Reshaping an antibody interface with a RelE/ParE family toxin

The surface covered by this antibody Fv spans helices, neighbouring strands and a loop of a bacterial RelE/ParE family toxin, from a type II toxin-antitoxin system. It mixes nonpolar patches with acidic and basic side chains. All structures and effects described here come from computation, not from experiment.

Target sequence: MRERRVVFAPEAAEDLVGLYDWIAQQASPSVAMAYLERVEAFCLRLRIGSERGHLRADIRPGLRIIGFERRLTIAFVVGEDAVTILRVFAAGRNWEQSL

Starting design: VH: EVQLVESGGGLVQPGGSLRLSCAASGFTFSDYDMNWVRQAPGKGLEWVGQIKVEDDSYTTHYAESVKGRFTISRDDSKNSLYLQMNSLKTEDTAVYYCARSERYLIRFQYWGQGTTVTVSS VL: DIVMTQTPLSLSVTPGQPASISCKSSQSYKFKFLEQDINWVLQKPGQSPQRLIYELSNRDSGVPDRFSGSGSGTDFTLKISRVEAEDVGVYYCMQYIKSPTFGQGTKLEIK

This is the structural model for those sequences.
């Protein structure tokens, strides 16, 4: 029942804005907004049961990754009071070197 | 009782160099990303750059106005942050503050007292 | 870079009266995760800057409850419900998407 704030690191915010821009260009602003709202809602659900996904301590202490709709890899860490979203990568990207 | 104390400011001619230091105490320095923020006389605040912790490979980021001329470094064993300023311009004249961030987030909760750099002919 | 625009740039207030400072972001996105990046900083005369508000609306430790932050999208506001003499100084909004940027500052004075 532990609840934590969900916060986004600057790099994660940049990733999400970049994702929005790409989808808006490929489809439309409305499709992009709807998708980004689902991604944000998914991240916010980490406020409860935050210790999910796969622990990748081999890359960085406390790093966790979780997939979203088989399209994105979300990298995050779980602190005492907050979950910090570190990065949002497109699926199939070699993201490990970016961390 | 977090303390950040800047030093190394002074008068320098355009094209010159100067190195600023920030001595940290009252917290585990190696756990925190560190920043430089400056304020020109009578003007507002301008972020200069950041250096991350060892776990982030000490990655640095800079404002466009100083990129290529300024270098941020840190020595965790000495609890010290540094700013090497090269090719100084008159527009670099400012009070320079060091500021502590939490890891991953930019939250300037603690600021030093500042050190003054004057670049003039 | 994202430009933060503050209005007014100068404000003169009778003690006990409210004050309001506006901050507008040049970024065009209206996502909630961008709103958490909004901080407010006060620089009192002759002093170093100090944080007042983080994550849009959270008061820092020791900040009186007469200060409140709010906003959405690209429009943000700092309110002081009853201005006191100790509130004089320059108020800055800031954001940290990409590179941190500050507004121009709003100088608050007592008249």
């Amino acid at each position: 029942m532990r609840e934590r704030r969900v916060v986004f690191a600057p790099e994660a915010a940049e990733d999400l804005v970049g994702l929005y821009d790409w989808i808006a260009q490929q489809a439309s602003p409305s499709v992009a907004m709807a998708y980004l709202e689902r991604v944000e809602a998914f991240c916010l659900r980490l406020r409860i049961g935050s210790e999910r996904g796969h622990l990748r301590a081999d890359i960085r202490p406390g790093l966790r990754i979780i997939g979203f709709e088989r399209r994105l890899t979300i990298a995050f860490v779980v602190g005492e009071d907050a979950v910090t979203i570190l990065r949002v990568f497109a699926a199939g990207r070699n993201w490990e070197q970016s961390l | 009782e977090v303390q950040l104390v800047e030093s190394g400011g002074g008068l320098v001619q355009p094209g010159g160099s100067l190195r600023l230091s920030c001595a940290a105490s009252g917290f585990t320095f190696s756990d925190y990303d560190m920043n430089w923020v400056r304020q020109a006389p009578g003007k507002g605040l301008e972020w200069v750059g950041q250096i991350k912790v060892e776990d982030d490979s000490y990655t640095t980021h800079y404002a466009e106005s100083v990129k290529g001329r300024f270098t941020i470094s840190r020595d965790d064993s000495k609890n010290s942050l540094y700013l090497q300023m090269n090719s100084l311009k008159t527009e670099d004249t400012a009070v320079y503050y060091c500021a502590r961030s939490e890891r991953y987030l930019i939250r300037f909760q603690y600021w030093g007292q500042g050190t003054t750099v004057t670049v003039s002919s | 870079d994202i430009v933060m625009t503050q209005t007014p740039l100068s404000l003169s207030v009778t003690p006990g009266q409210p004050a309001s400072i506006s901050c507008k972001s040049s970024q065009s996105y209206k996502f909630k995760f961008l709103e958490q990046d909004i901080n407010w900083v006060l620089q009192k005369p002759g002093q170093s800057p100090q944080r007042l508000i983080y994550e849009l609306s959270n008061r820092d430790s020791g900040v009186p409850d007469r200060f409140s932050g709010s906003g959405s999208g690209t429009d943000f506001t700092l309110k002081i419900s009853r201005v006191e003499a100790e509130d004089v100084g320059v108020y800055y909004c800031m954001q940290y998407i990409k590179s941190p940027t500050f507004g121009q500052g709003t100088k608050l004075e007592i008249k």

Numbering is sequential along each chain. Antibody residues are marked VH or VL, and unmarked residues belong to the target. Each variant is built from and compared with the working design, the best so far.

The first variant is VL p.Tyr29Leu + p.Lys98Asn. In CDR-L1, VL Tyr29 lies against Val17 and Tyr20 and hydrogen-bonds to Asp21, while VL Lys98 in CDR-L3 rests on Glu14. The pair is predicted to weaken binding and is dropped. The leucine finds no lasting partner and the asparagine only grazes Glu14, so either lost contact could be responsible.

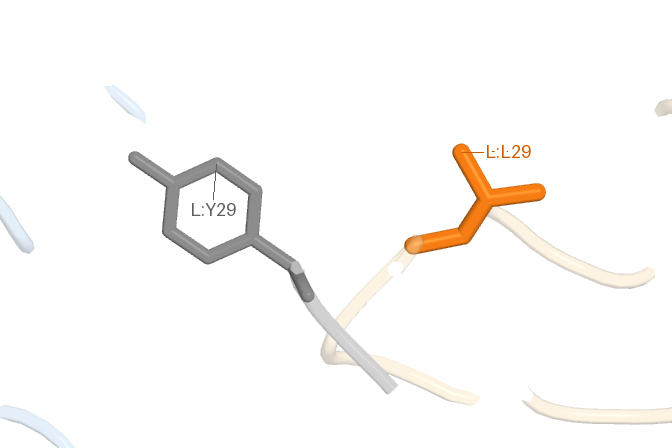
VL p.Tyr29Leu, with the old binder laid onto the new pose, the old side chain gray and the new orange; target residues, blue elsewhere, are too distant to draw. These views use one predicted model apiece and draw its polar contacts as dashes; some don't hold up in repeat predictions, and the text doesn't count them.

VH p.Asp55Leu + VL p.Asn58Arg changes a CDR-H2 aspartate that skims Arg60 and Pro61 and a CDR-L2 asparagine with no stable contact. It is expected to enhance affinity and becomes the working design. The leucine settles against Arg60, the arginine lies along Arg5 despite their shared charge, and VL Lys32 gains a backbone hydrogen bond to Glu40. Added packing probably outweighs the repulsion.

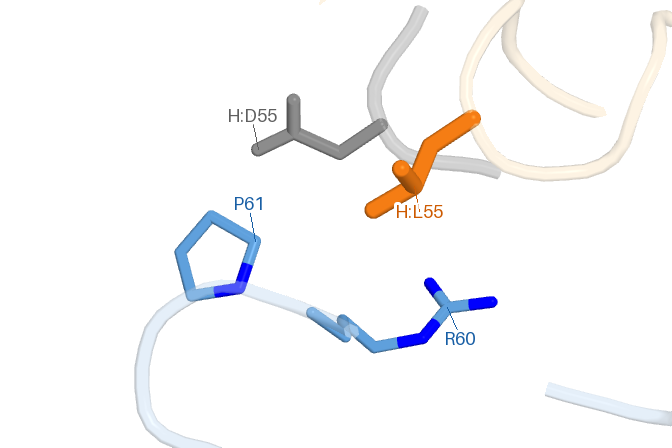
VH p.Asp55Leu beside target Arg60 and Pro61.

In VH p.Lys52Arg + VL p.Tyr29Phe + VL p.Lys32Glu, the outgoing residues are a CDR-H2 lysine salt-bridged to Glu11, the tyrosine on Val17, Tyr20 and Asp21, and the CDR-L1 lysine bonded to Glu40. The predicted effect is negative, so the working design stands. The links to Glu11 and Glu40 survive, though the latter now brings two acids together. The phenylalanine keeps none of the tyrosine's contacts, a plausible source of the loss.

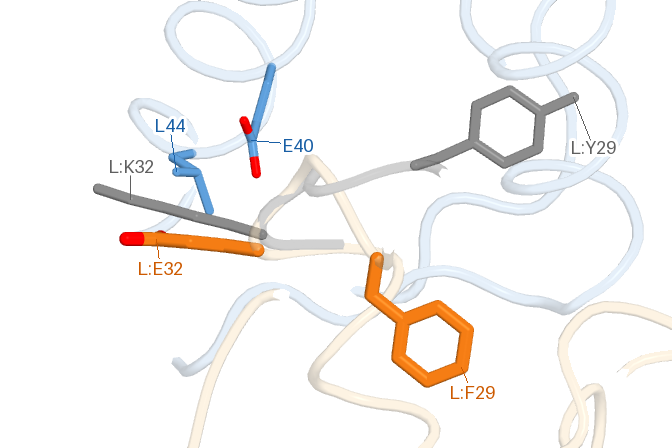
VL p.Tyr29Phe + p.Lys32Glu with target Glu40 and Leu44, the old binder laid onto the new pose.

VL p.Lys32Glu + p.Asp37Leu + p.Ile97Leu replaces the same lysine at Glu40, a CDR-L1 aspartate brushing Phe8 and a CDR-L3 isoleucine brushing Pro10 and Glu14. This set is predicted to strengthen binding and is carried forward. VL Glu32 keeps the backbone bond and reaches Leu44, and VL Leu97 fits against Ala13 and Glu14. In CDR-L1, VL Phe31 adds Glu37 and Glu40 and VL Phe33 adds Leu36, although VL Tyr29 lets go. Broader packing on the helices likely explains the gain.

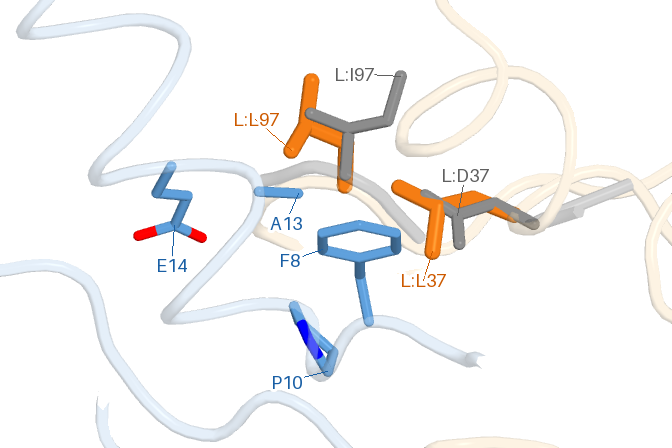
VL p.Asp37Leu + p.Ile97Leu among target Phe8, Pro10, Ala13 and Glu14.

VL p.Leu34Trp + p.Arg58Asp + p.Leu97Arg alters side chains resting, respectively, on Val17, on Arg5, and on Ala13 and Glu14. It is expected to reduce affinity sharply and is discarded. The tryptophan still meets Val17 and new salt bridges form to Arg5 and Glu14, but CDR-L1 loses packing on Leu36 and Leu44. Matching charges apparently cannot make up for a poorer fit.

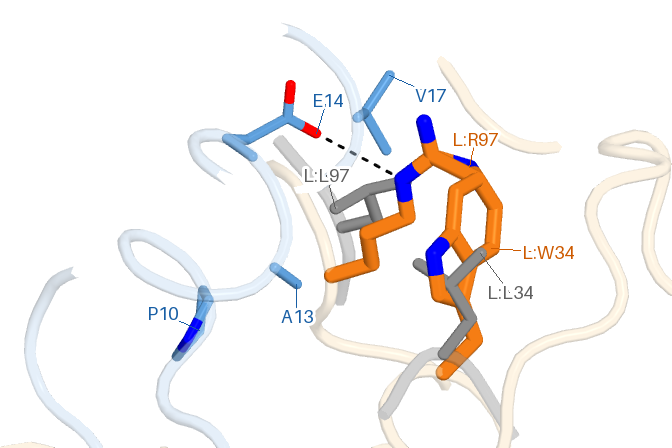
VL p.Leu34Trp + p.Leu97Arg near target Pro10, Ala13, Glu14 and Val17.

Next comes VH p.Lys52Ser + VL p.Leu37Asn + VL p.Leu97Tyr. The lysine now only skims Glu11, VL Leu37 lightly meets Phe8 and Ala13, and VL Leu97 covers Ala13 and Glu14. The variant is predicted to be very harmful and is not kept. Serine and asparagine hold nothing, while tyrosine retains the leucine's partners. CDR-L1 loses contacts with Glu37 and Glu40, suggesting an indirect cost.

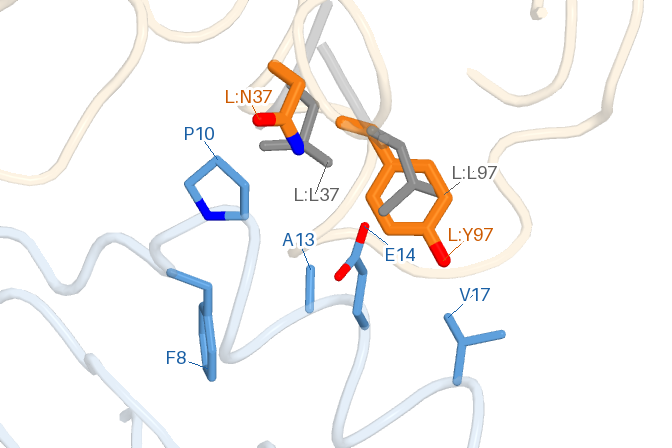
VL p.Leu37Asn + p.Leu97Tyr with target Phe8, Ala13 and Glu14.

VH p.Leu105Ile + VL p.Tyr54Leu + VL p.Lys98Ser involves a CDR-H3 leucine loosely touching Val7 through Pro10 and Thr84, a framework tyrosine grazing Arg5, and a lysine with a backbone hydrogen bond to Glu14. It is predicted to impair binding severely and is dropped. The complex cannot be modelled reliably, and these modest contacts do not explain so large an effect.

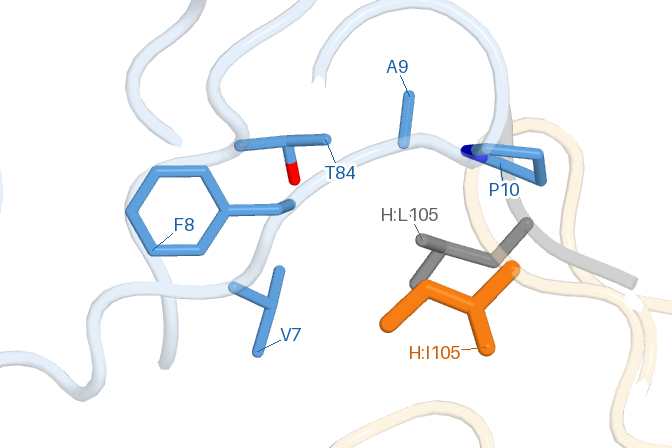
VH p.Leu105Ile laid onto the earlier pose, near target Val7 through Pro10 and Thr84.

VH p.Asp56Tyr + VL p.Phe33Val + VL p.Tyr96Glu exchanges a CDR-H2 aspartate salt-bridged to Arg60, a ring nestled among Phe8, Ala13, Leu16, Leu36 and Glu40, and a CDR-L3 tyrosine on Pro10. The predicted effect is strongly negative, and nothing is retained. Simple packing replaces the salt bridge, valine misses Ala13, Leu16 and Leu36, and glutamate scarcely reaches Pro10. Both lost charge pairing and lost nonpolar contact may contribute.

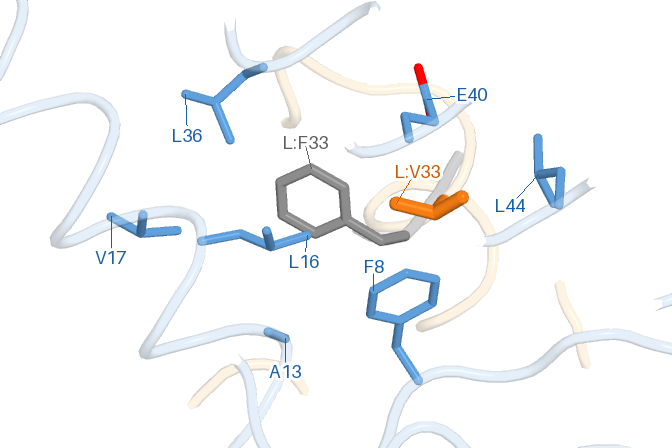
VL p.Phe33Val amid target Phe8, Ala13, Leu16, Leu36, Glu40 and Leu44.

With VH p.Lys52Arg + VH p.Ile106Thr + VL p.Tyr29Phe, the changes fall on the lysine skimming Glu11, a CDR-H3 isoleucine on Pro10 and the now disengaged tyrosine. The variant is predicted to improve binding and becomes the working design. Arginine forms a salt bridge with Glu11 and VH Tyr104 hydrogen-bonds to Arg60, though threonine only brushes Pro10. Two of these substitutions appeared earlier in a losing variant, so context probably matters: here the tyrosine has no contacts to lose, and the arginine has a bridge to restore.

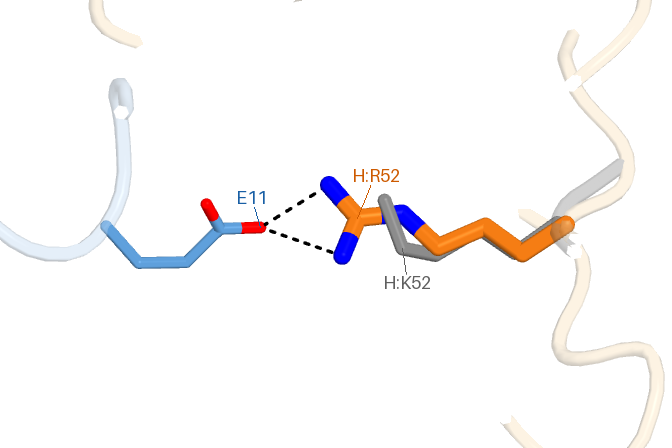
VH p.Lys52Arg beside target Glu11.

VL p.Phe33Pro + p.Glu55Asn + p.Leu97Phe changes the ring in the pocket around Leu16, a CDR-L2 glutamate salt-bridged to Arg5, and the leucine on Ala13 and Glu14. It is expected to reduce affinity greatly and is set aside. No dependable arrangement of the complex emerges. Proline may distort the loop, and asparagine lacks the charge to pair with Arg5.

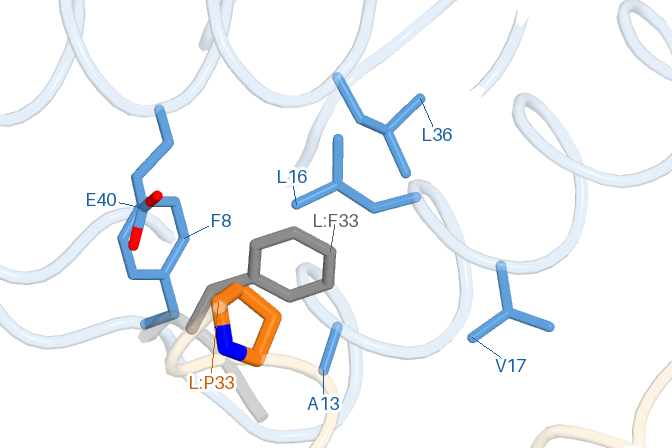
VL p.Phe33Pro with target Phe8, Ala13, Leu16, Val17, Leu36 and Glu40.

In VL p.Lys30Phe + p.Glu32Lys + p.Glu55Asp, the old CDR-L1 lysine grazes Met33, VL Glu32 holds Glu40 and Leu44, and VL Glu55 pairs with Arg5. The set is predicted to weaken binding substantially and is dropped. Phenylalanine gains Tyr20 and Met33, and aspartate keeps the bridge. However, VL Lys32 hardly reaches Glu40 and VL Phe31 leaves Glu37 and Glu40, so a looser hold on that helix is the likely cost.

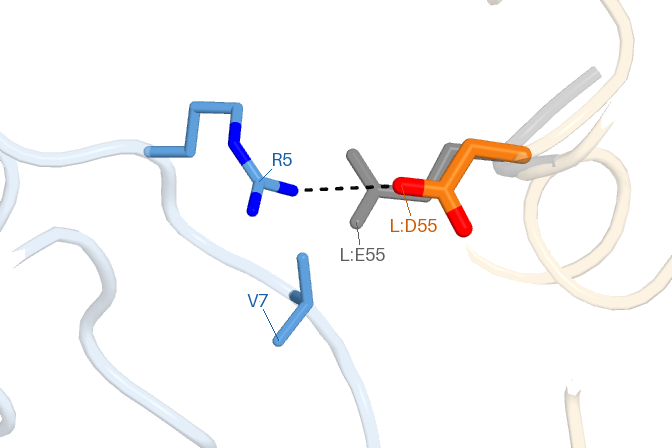
VL p.Glu55Asp near target Arg5 and Val7.

VH p.Asp56Trp + p.Arg107Met replaces the aspartate paired with Arg60 and a CDR-H3 arginine close to the similarly charged Arg5. The predicted effect is heavily negative, leaving the working design unchanged. Tryptophan lies against Arg60, and methionine has no stable partner. Losing the salt bridge seems to cost more than any relief from repulsion returns.

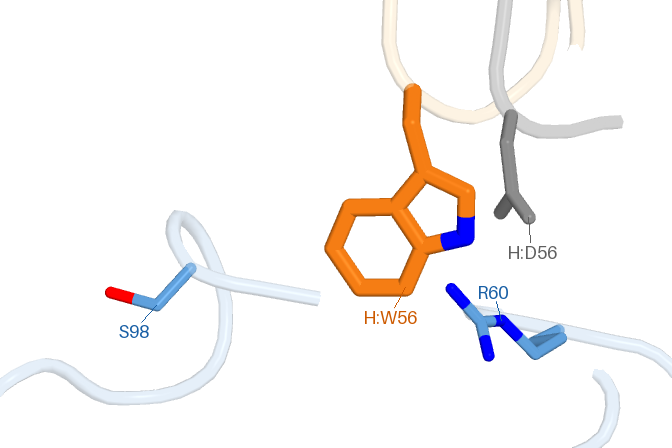
VH p.Asp56Trp with target Arg60 and Ser98.

VL p.Glu55Ala + p.Tyr96Pro alters the partners of Arg5 and Pro10, respectively. It is predicted to be highly harmful and is discarded. The antibody shifts: alanine lands on Pro10, proline holds nothing, and VH Arg52 trades Glu11 for Asp21. One or both original residues probably help position the Fv.

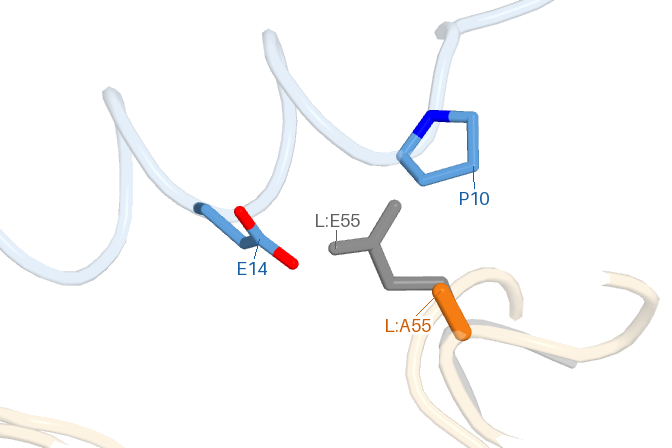
VL p.Glu55Ala with target Pro10 and Glu14, the old binder laid onto the new pose.

VL p.Phe31Tyr + p.Phe33Ile + p.Lys98Gln changes a ring spread over Tyr20, Met33, Leu36, Glu37 and Glu40, the pocket ring, and a lysine grazing Glu14. It is predicted to impair binding markedly and is not kept. Tyrosine retains only Met33 and Leu36, isoleucine misses Ala13, Leu16 and Leu36, and glutamine stays marginal. Nonpolar character alone appears insufficient without a phenylalanine's shape and reach.

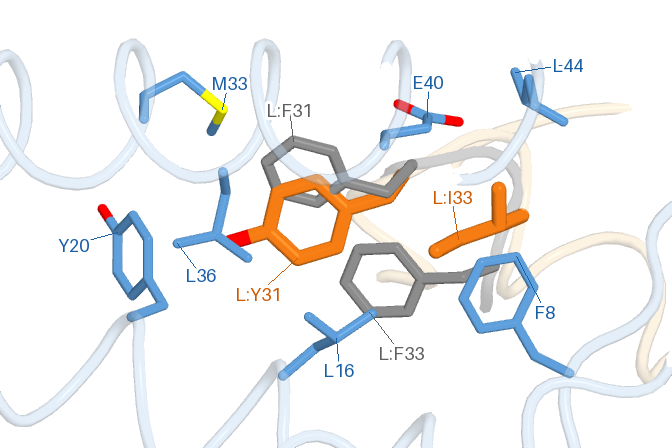
VL p.Phe31Tyr + p.Phe33Ile among target Phe8, Leu16, Tyr20, Met33, Leu36 and Glu40.

VL p.Glu32Phe + p.Gln36Thr + p.Arg58Tyr replaces the glutamate at Glu40 and Leu44, a CDR-L1 glutamine hydrogen-bonded to the backbone of Val6 and Phe8, and the arginine along Arg5. Expected to reduce affinity steeply, it is dropped. Both new rings find packing, but threonine merely brushes Phe8. It is probably too short to supply the glutamine's bonds to the strand.

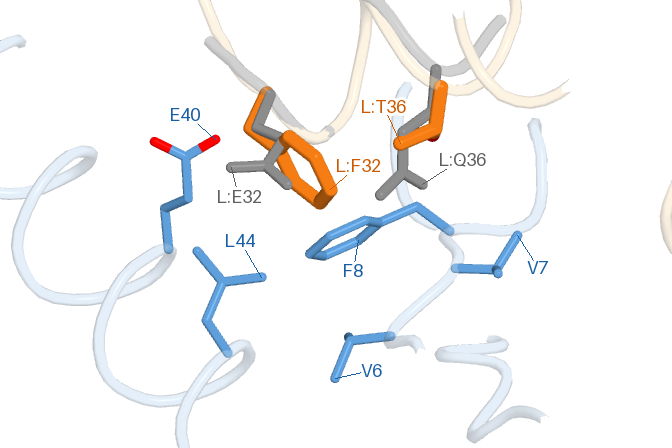
VL p.Glu32Phe + p.Gln36Thr with target Val6, Val7, Phe8, Glu40 and Leu44.

VH p.Tyr104Lys + VL p.Phe31Asn + VL p.Gln36Tyr changes a CDR-H3 tyrosine that bonds to Arg60 and covers Val77 and Leu86, the ring over Tyr20 and Met33, and the strand-binding glutamine. The predicted effect is severely negative, so the working design stays. The antibody cannot be placed with confidence. Putting polar side chains against two largely nonpolar patches is one possible cause.

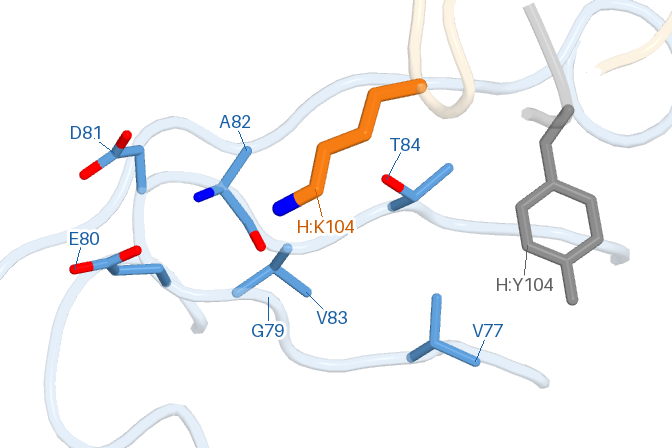
VH p.Tyr104Lys laid onto the earlier pose, near target Val77 and Gly79 through Thr84.

VL p.Phe31Val + p.Phe33Ser + p.Leu97Val shrinks both rings that meet Leu36 and the leucine on Ala13 and Glu14. It is predicted to weaken binding drastically and is discarded. The modelled complex is too uncertain to interpret, but the smaller residues presumably leave much of the helical surface uncovered.

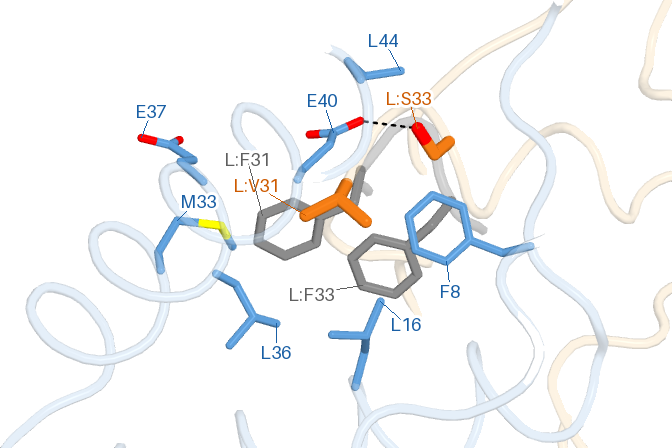
VL p.Phe31Val + p.Phe33Ser with target Phe8, Leu16, Met33, Leu36 and Glu40.

VH p.Leu105Arg + VL p.Phe33Thr + VL p.Tyr54Ala replaces a leucine now resting on Val7, the pocket ring and the tyrosine skimming Arg5. The combination is predicted to be very harmful and is dropped. Arginine keeps Val7 but brings positive charge near Arg5, and alanine makes no lasting contact. Threonine adds a hydrogen bond to Glu40 yet misses Ala13, Leu16 and Leu36, probably a poor trade.

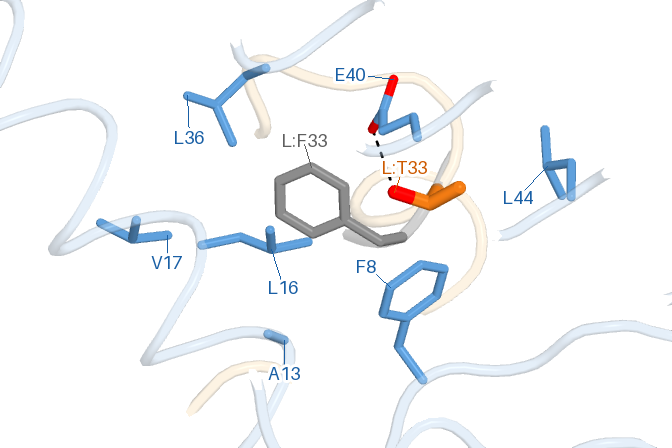
VL p.Phe33Thr amid target Phe8, Ala13, Leu16, Leu36, Glu40 and Leu44.

The best design overall carries VH p.Lys52Arg + p.Asp55Leu + p.Ile106Thr and VL p.Tyr29Phe + p.Lys32Glu + p.Asp37Leu + p.Asn58Arg + p.Ile97Leu. It is predicted to bind far better than the starting design, with a confidently modelled interface.

Final design: VH: EVQLVESGGGLVQPGGSLRLSCAASGFTFSDYDMNWVRQAPGKGLEWVGQIRVELDSYTTHYAESVKGRFTISRDDSKNSLYLQMNSLKTEDTAVYYCARSERYLTRFQYWGQGTTVTVSS VL: DIVMTQTPLSLSVTPGQPASISCKSSQSFKFEFLEQLINWVLQKPGQSPQRLIYELSRRDSGVPDRFSGSGSGTDFTLKISRVEAEDVGVYYCMQYLKSPTFGQGTKLEIK

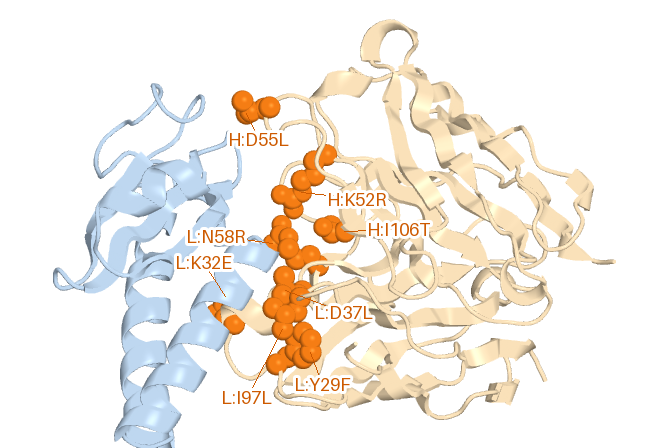
The final complex, with the target pale blue, the antibody pale orange and side chains that differ from the start as orange spheres.

Against this target, the predictions favor a closely fitted CDR-L1, with phenylalanine at VL 31 across Tyr20, Met33 and Leu36 and another at VL 33 among Phe8, Ala13, Leu16 and Leu36. Around them, they favor VL Glu32 against Leu44, VL Gln36 bonded to the strand backbone, leucines at VL 34 and 97 on Val17 and Ala13, and VL Tyr96 on Pro10. Elsewhere they favor salt bridges from VH Arg52 to Glu11, VH Asp56 to Arg60 and VL Glu55 to Arg5, supported by packing from VH Leu55, VH Tyr104 and VH Leu105.

The predictions disfavor shrinking the CDR-L1 rings, shortening the glutamine, removing the acids that face Arg5 and Arg60, or gaining polar contacts at the expense of packing on the helices. Because every variant combines substitutions, these preferences for individual positions remain inferences.